# Learning what CheX wants from a small binder, one change at a time

The target is CheX, a bacterial chemotaxis protein, and the sequence shown may be one domain of it. The binder is a 64-residue miniprotein. Each variant below is built from the best design so far, called the parent. Every structure and every effect on binding here is a computed estimate, and none has been tested in the laboratory.

Target, CheX: MANVNFLNPFLRAVQEVLQMEVGLQVRRGDLTLQNSAYTTSSITTLLSMVGAVRGVVLYGMDQPMALKLVSTMLGQEQEEFDDLAQSGIAEMGNVITGLAATYLTEAGYTCNISVPTVISGSGTMISTLDFRRLVVPLHTDFGDMSIHLALREDQKHMRTKLMLNNAQEGQAHEVQPPAPTPENILQLV

Starting binder: MRKRYIIRYIDEDGEPETIIIYLYSGSDGFNLDDEEVIELDYPEPVSKETLKKILDAIIREQLQ

Here is the predicted structure of the unmutated complex.
């Protein structure tokens, strides 16, 4: 089951990191739930989480946006998705996810992240994930990206801040819910 | 340390495609001093299902 309680830490982290590192404002699109094993992003960064929160997170974008992000971060123009650009995208994923993990730990979910995996393709990519995913499109002046969350609470973990989680959950859940049935969500993939 | 998998295959439409997967390990902040390159060439058409199995096998290295 996708858990929307973990969404807000990642939204905050992406917004803060892109603002701090790139000076980029982020607007959130409509949350969707997808259970297809298919992705359309040409640059995908994947990290896993272990501990009180378990699963995977992905950041998807096209190559032009990835190059703009890395160029701004490095202060030099990157025209190809070379080793330096790829390393910069991996580092950005690590910084965003590390900050989100910090927010989760502060909320009582002690967790750790993996090092990133970066996937690039010359055409339509096939997703390596079979998990149900919460997908959030993010709109920026550099282009669109997406956050994909397939995260679950470890059932052995007790929440020690249920009142704070409910407040965060309530504010984070002011997203337009997808009105469609699960079949309709599958067709969006 | 980094591993770079370069997967070259023929899709179901007969088109040549390339997927590159970068797996990072270690604690040195994405230092590229050490890199192992693994090239996987599939000269016959690869189904979407088989491609998924190949990619899953590679990525599970990172998830373990």

The starting binder lays its second strand along a target strand, pairing backbone to backbone at the target's S120 and V118. Beside it, the binder's R2 and R4 form salt bridges with the target's D83, and Y22 and Y24 lie against Q86. The binder's F30, in a loop, covers A90, E91, N94 and P116. Its helix adds a further patch of contact, where L55 and I59 rest on T128.

1. Start with R2K/L55M. In the parent, R2 forms a salt bridge with the target's D83 and a hydrogen bond to Q86, while L55, on the helix, touches T128. Is the R2K/L55M variant worth synthesizing if the goal is a tighter predicted fit to the target? Yes, likely: it is predicted to bind better, and it becomes the parent. K2 holds no steady contact, but M55 now reaches I119, T124 and I126. The longer, flexible methionine may suit this patch, though the two changes are not separated here.

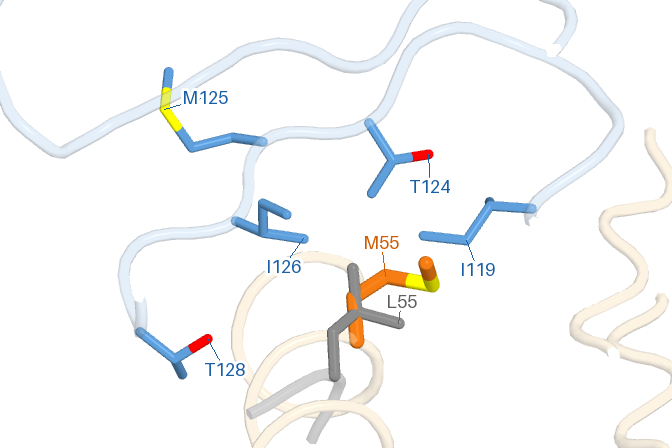
L55M, with the old side chain gray, the new one orange, and the target's I119, T124, M125, I126 and T128 blue. Only one of the repeated predictions is pictured each time, with dashes for its possible hydrogen bonds; the text counts only contacts that most of the models share.

2. Y42 sits in a binder loop and makes no steady contact with the target. Identify the impact of Y42V on the predicted binding strength of this binder. Predicted binding strength falls sharply, and the parent stays. The model cannot place this variant with confidence, so there are no new contacts to read. Nor do the old ones explain the loss, since Y42 was touching nothing steadily.

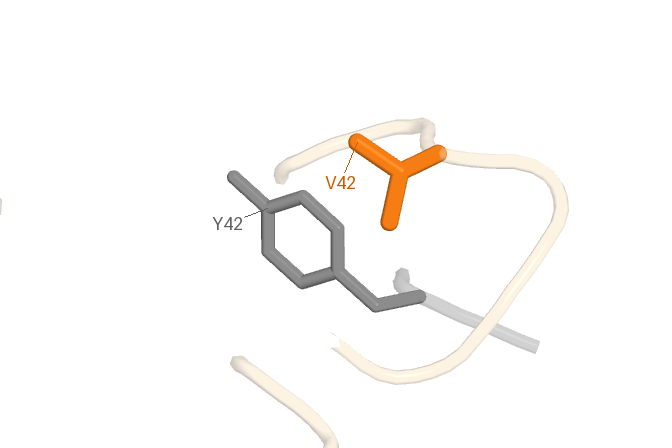
Y42V, the variant laid onto the earlier design's pose; no target residue is close enough to be drawn.

3. Now take Y42V together with G29L. G29, in another binder loop, also has no steady target contact. Does G29L/Y42V strengthen the predicted binding of the binder to the target? Yes, it is predicted to bind better, and both changes are carried forward. The whole binder shifts. L29 lies on the target's A90, E91 and P116 and makes a backbone hydrogen bond to S87, V42 meets V189, and the binder's Y5 picks up P180. F30 gives up A90, N94 and P116. Leucine probably supplies greasy surface that glycine lacks. Since Y42V alone did poorly, its value seems to depend on its partner, but G29L alone is untested.

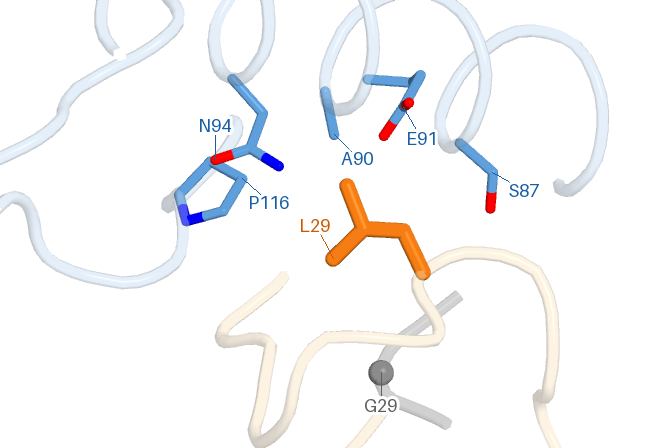
G29L, the old binder laid onto the new pose, with the target's S87, A90, E91, N94 and P116.

4. Y24, on the binder's second strand, hydrogen-bonds to S87 and rests on A90 and P116. K52, on the helix, lies along M125. Which better describes the Y24V/K52V variant: a stronger predicted binder than the parent, or a weaker one? A much weaker one, by prediction, so the parent stays. The model finds no reliable placement for either valine. Valine cannot replace tyrosine's side-chain hydrogen bonds, which may be part of the cost, but the two changes are not told apart.

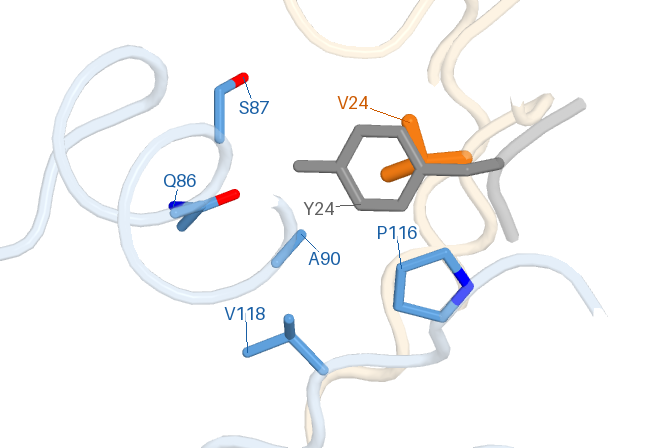
Y24V, with the target's Q86, S87, A90, P116 and V118.

5. In L32H/M55L, the binder's L32 starts out against D83, and M55 touches I119, T124 and I126. Where does this variant stand relative to the parent in terms of predicted binding to the target? Far behind it, the model says, and the parent stays. H32 keeps D83 and adds hydrogen bonds to D83's backbone and to S87, yet L55 holds only T124. The shorter leucine's lost reach is a plausible reason, though H32 could also contribute.

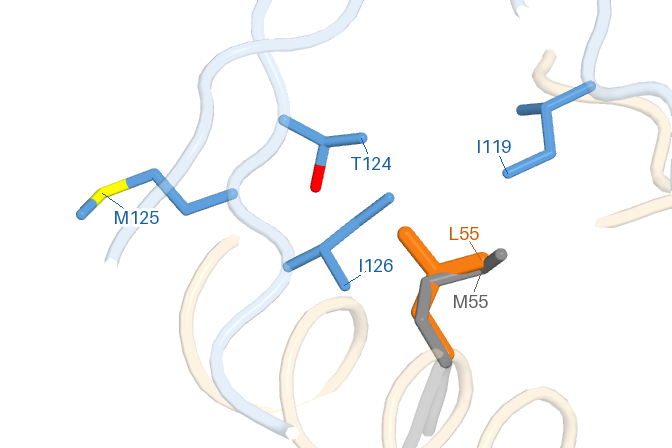
M55L, with the target's I119, T124, M125 and I126.

6. L51, on the binder's helix, packs against the target's T124. Assuming the L51Y variant were built, would it be expected to beat the parent at binding the target? Probably not; it is expected to fall short, and the parent stays. Y51 does gain contact with M125, including a hydrogen bond to its backbone. Meanwhile the binder's L32 loses D83, I38 loses P182 and K52 loses M125. The bulkier ring may disturb its neighbors more than its own new contacts repay.

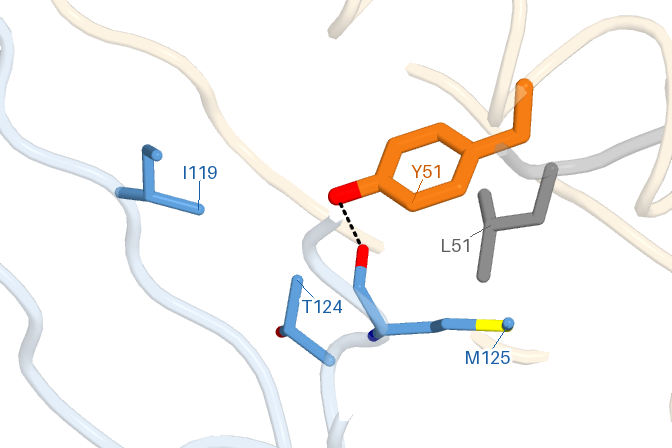
L51Y, with the target's I119, T124 and M125.

7. K52 lies along M125, and I59, further down the same helix, touches I126. Is the K52Y/I59Q variant worth synthesizing if the aim is stronger predicted binding? No, it probably binds much worse, and the parent stays. Neither new side chain can be placed with confidence. Glutamine is a polar replacement for a greasy residue, which may hurt at I126, but the pair leaves the blame unassigned.

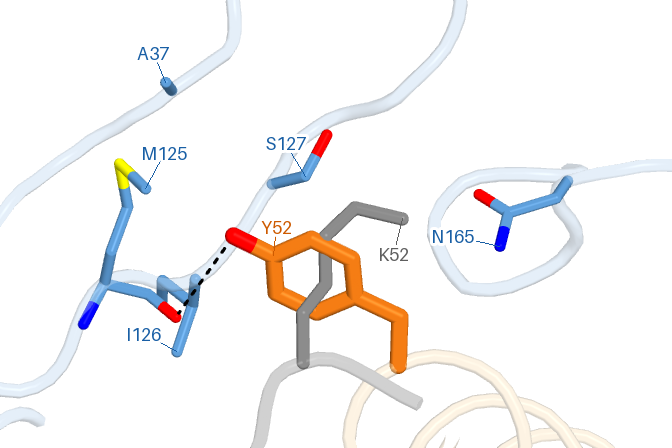
K52Y, with the target's A37, M125, I126, S127 and N165.

8. I21, on the binder's second strand, packs against the target's I119. Identify the impact of I21Y on predicted binding strength. It drops a long way, and the parent stays. The model offers no trustworthy position for Y21. The likely reason is size: a large ring has to fit where a compact aliphatic side chain sat.

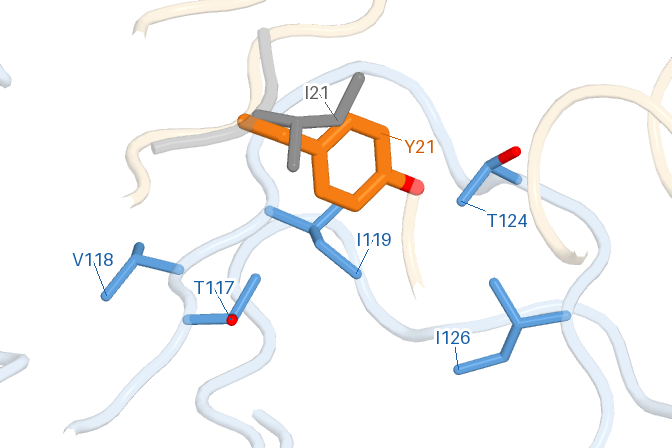
I21Y, the variant laid onto the earlier design's pose, with the target's T117, V118, I119, T124 and I126.

9. Return to loop position 42, where the parent's V42 rests on V189. Does V42T strengthen the predicted binding of the binder to the target? No, predicted binding gets far weaker, and the parent stays. T42 touches L186 instead, and the binder's Y5 loses P180 while I38 loses P182. Threonine is close to valine in size but more polar, so it may be less at home among these greasy target residues.

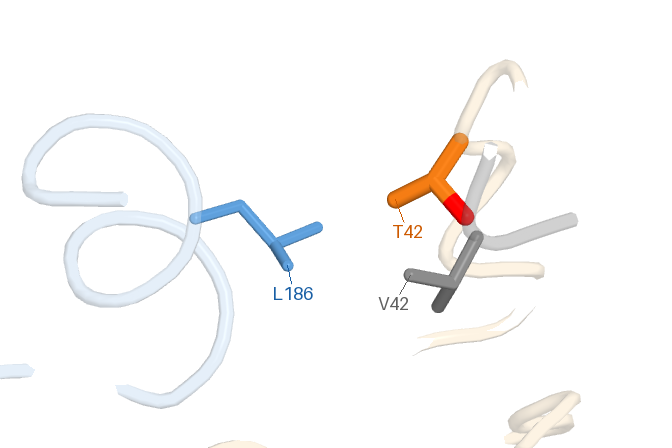
V42T, the old binder laid onto the new pose, with the target's L186.

10. I20, on the second strand, pairs backbone to backbone with the target's S120. Which better describes the I20Q variant: a stronger predicted binder than the parent, or a weaker one? A weaker one, according to the model, and the parent stays. The pairing with S120 survives, so it cannot explain the result. On the helix, M55 loses T124 and I58 loses I185, but why a change at position 20 should cause that is not clear from the contacts.

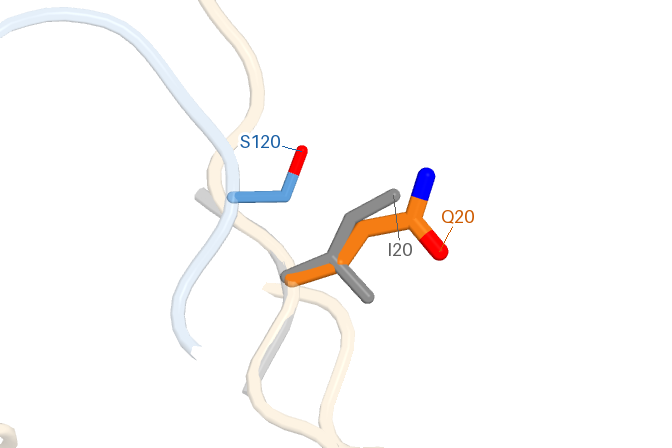
I20Q, with the target's S120.

11. K2, on the binder's first strand, has no steady target contact. Where does the K2R variant stand relative to the parent in predicted binding to the target? Ahead of it, the model says, and K2R is carried forward. R2 forms a salt bridge with D83 and a hydrogen bond to Q86, and the binder's Y24 now packs on S87 too. Both side chains are positive, but arginine has more hydrogen-bonding groups, which may help it hold D83 and Q86 together. This change stands alone, so the predicted gain is its own.

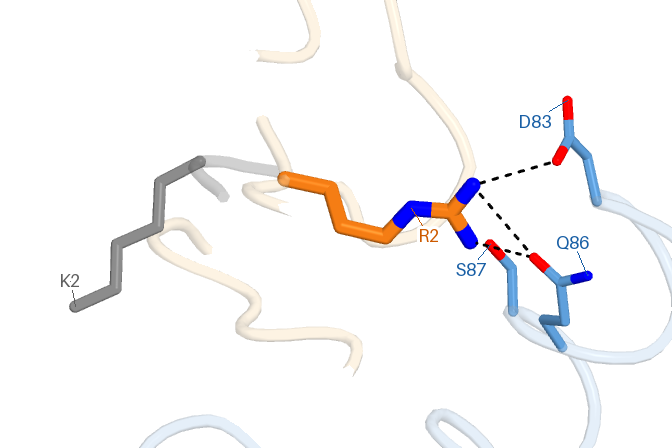
K2R, with the target's D83, Q86 and S87.

12. Y24 now hydrogen-bonds to S87 and to the backbones of Q86 and S87, packs on S87, A90 and P116, and pairs backbone to backbone with P116. R60, on the helix, touches P177. Assuming the Y24H/R60Q variant were built, would it be expected to beat the parent? Probably not; it is predicted to bind worse, and the parent stays. H24 bonds to Q86 and touches A90 and V115, but the links to S87 and P116 are gone, as are R2's contacts with D83 and Q86. Q60 keeps P177 and adds a bond to the backbone of P178. Histidine's smaller ring lacks tyrosine's hydroxyl, a likely handicap, though R60Q is not excluded.

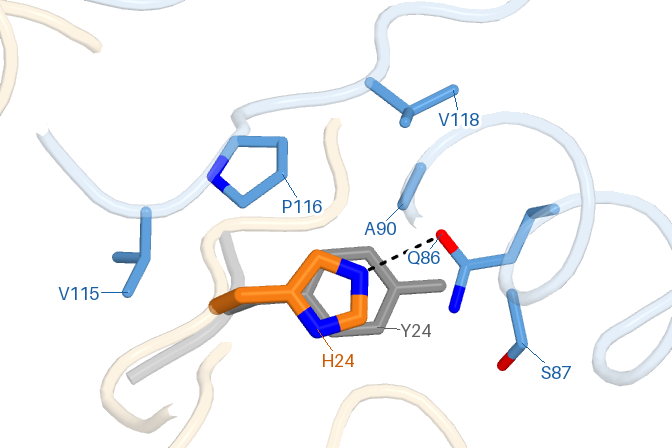
Y24H, with the target's Q86, S87, A90, V115, P116 and V118.

13. K53, on the binder's helix, only grazes the target's L188, and Q64, at the end of the chain, has no steady contact. Is the K53Y/Q64E variant worth synthesizing if the goal is a gain in predicted binding? Probably not; predicted binding looks unchanged, and the parent stays. Y53 rests on P177 and L188, while E64 comes just within reach of V50. The extra aromatic contact brings no visible gain, perhaps because this is the edge of the interface.

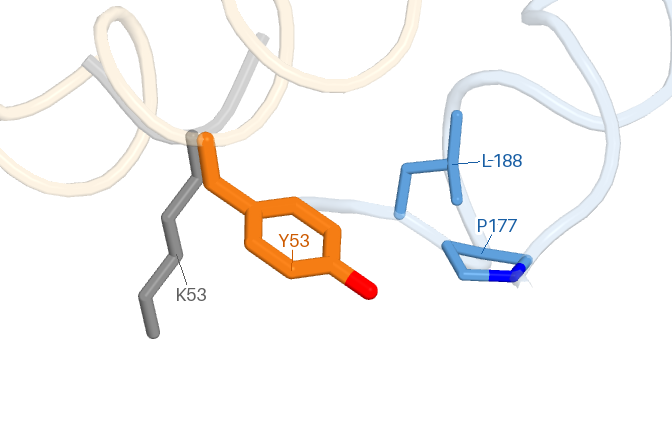
K53Y, with the target's P177 and L188.

14. Y24 comes up again, this time alone, with its bonds to Q86 and S87 and its packing on S87, A90 and P116 all in place. Identify the impact of Y24E on predicted binding strength. The model shows a large decrease, and the parent stays. E24 bonds to Q86, packs on V115 and P116, and keeps the backbone pairing with P116, but it loses S87 and A90, and R2 loses its salt bridge with D83. Glutamate has no aromatic ring and adds a negative charge near an already acidic part of the target, a likely double cost.

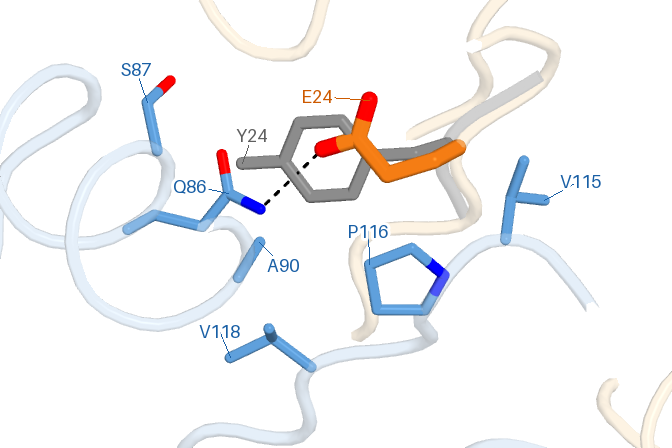
Y24E, with the target's Q86, S87, A90, V115, P116 and V118.

15. I38, on the binder's third strand, packs on the target's P182. Does I38A strengthen the predicted binding of the binder to the target? No, it is predicted to weaken it, and the parent stays. A38 has no steady contact, and the binder's Q62 loses its backbone hydrogen bond to S48. Alanine is probably just too small to cover P182.

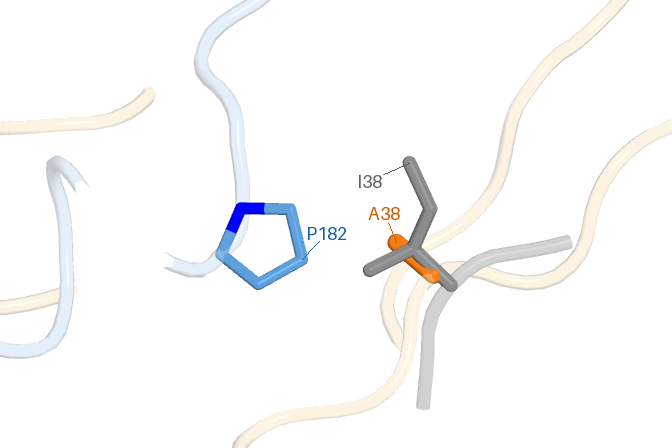
I38A, with the target's P182.

16. R4 forms a salt bridge with D83, and F30 lies over L84, S87, G88 and E91. Which better describes the R4K/F30Q variant: a stronger predicted binder than the parent, or a weaker one? A far weaker one, by prediction, and the parent stays. K4 keeps the salt bridge, whereas Q30 merely skims S87 and E91. Losing a broad aromatic surface for a polar chain is the likelier reason, but the changes came together.

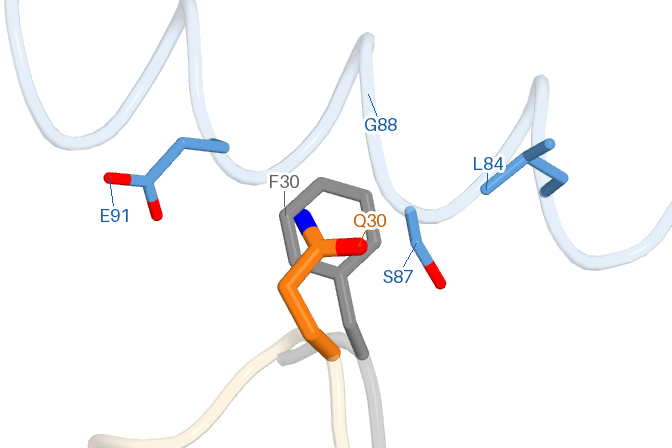
F30Q, with the target's L84, S87, G88 and E91.

17. L32 packs on D83, and I58, on the helix, packs on I185. Where does the L32I/I58M variant stand relative to the parent in predicted binding? Behind it, the model expects, and the parent stays. I32 still packs on D83, but M58 loses I185 and only brushes P182, and Q62 again loses its backbone bond to S48. The poorer fit at position 58 may matter most, though the pair does not prove it.

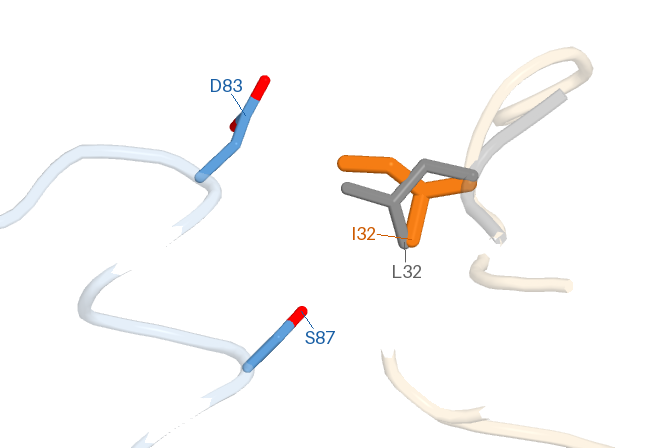
L32I, with the target's D83 and S87.

The best design overall is therefore the parent that came out of K2R. It differs from the starting binder by G29L, Y42V and L55M, with R2 restored, and it is predicted to bind far better than the start.

Final binder: MRKRYIIRYIDEDGEPETIIIYLYSGSDLFNLDDEEVIELDVPEPVSKETLKKIMDAIIREQLQ

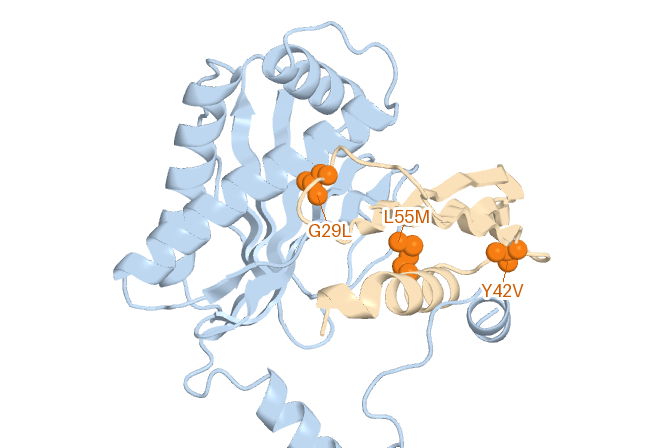
The whole final complex, target pale blue and binder pale orange, with the side chains that differ from the start as orange spheres.

What, then, does this target want from a binder? At the corner formed by D83 and Q86, the predictions favor arginine at binder position 2 over lysine. R4 also bridges D83, but its lysine swap was tried only alongside F30Q, so its own weight is open.

Next to that corner, around S87, A90 and P116, they favor tyrosine at position 24, an aromatic ring that can also hydrogen-bond. Valine, histidine and glutamate all did worse there, and glutamate did so on its own. Leucine at 29 and phenylalanine at 30 appear to extend this greasy cover, though both were tested only in company.

Along the central strand, backbone pairing is not enough by itself. Isoleucine is favored over glutamine at 20 and over tyrosine at 21, where it meets I119. Under the helix, near I119, T124 and I126, methionine at 55 looks better than leucine, with the doubt that paired changes leave, and leucine at 51 is favored over tyrosine. At the edge formed by P182 and V189, the predictions favor isoleucine at 38 over alanine, and valine at 42 over threonine once leucine is at 29.

What to avoid follows from this: polar or charged side chains where greasy ones are packed, bulky rings in snug places, and side chains too small to reach. Extra contact at the rim, as at position 53, is not expected to add much. And a change that fares poorly alone in the predictions, as Y42V did, may still belong in a better design when its surroundings change.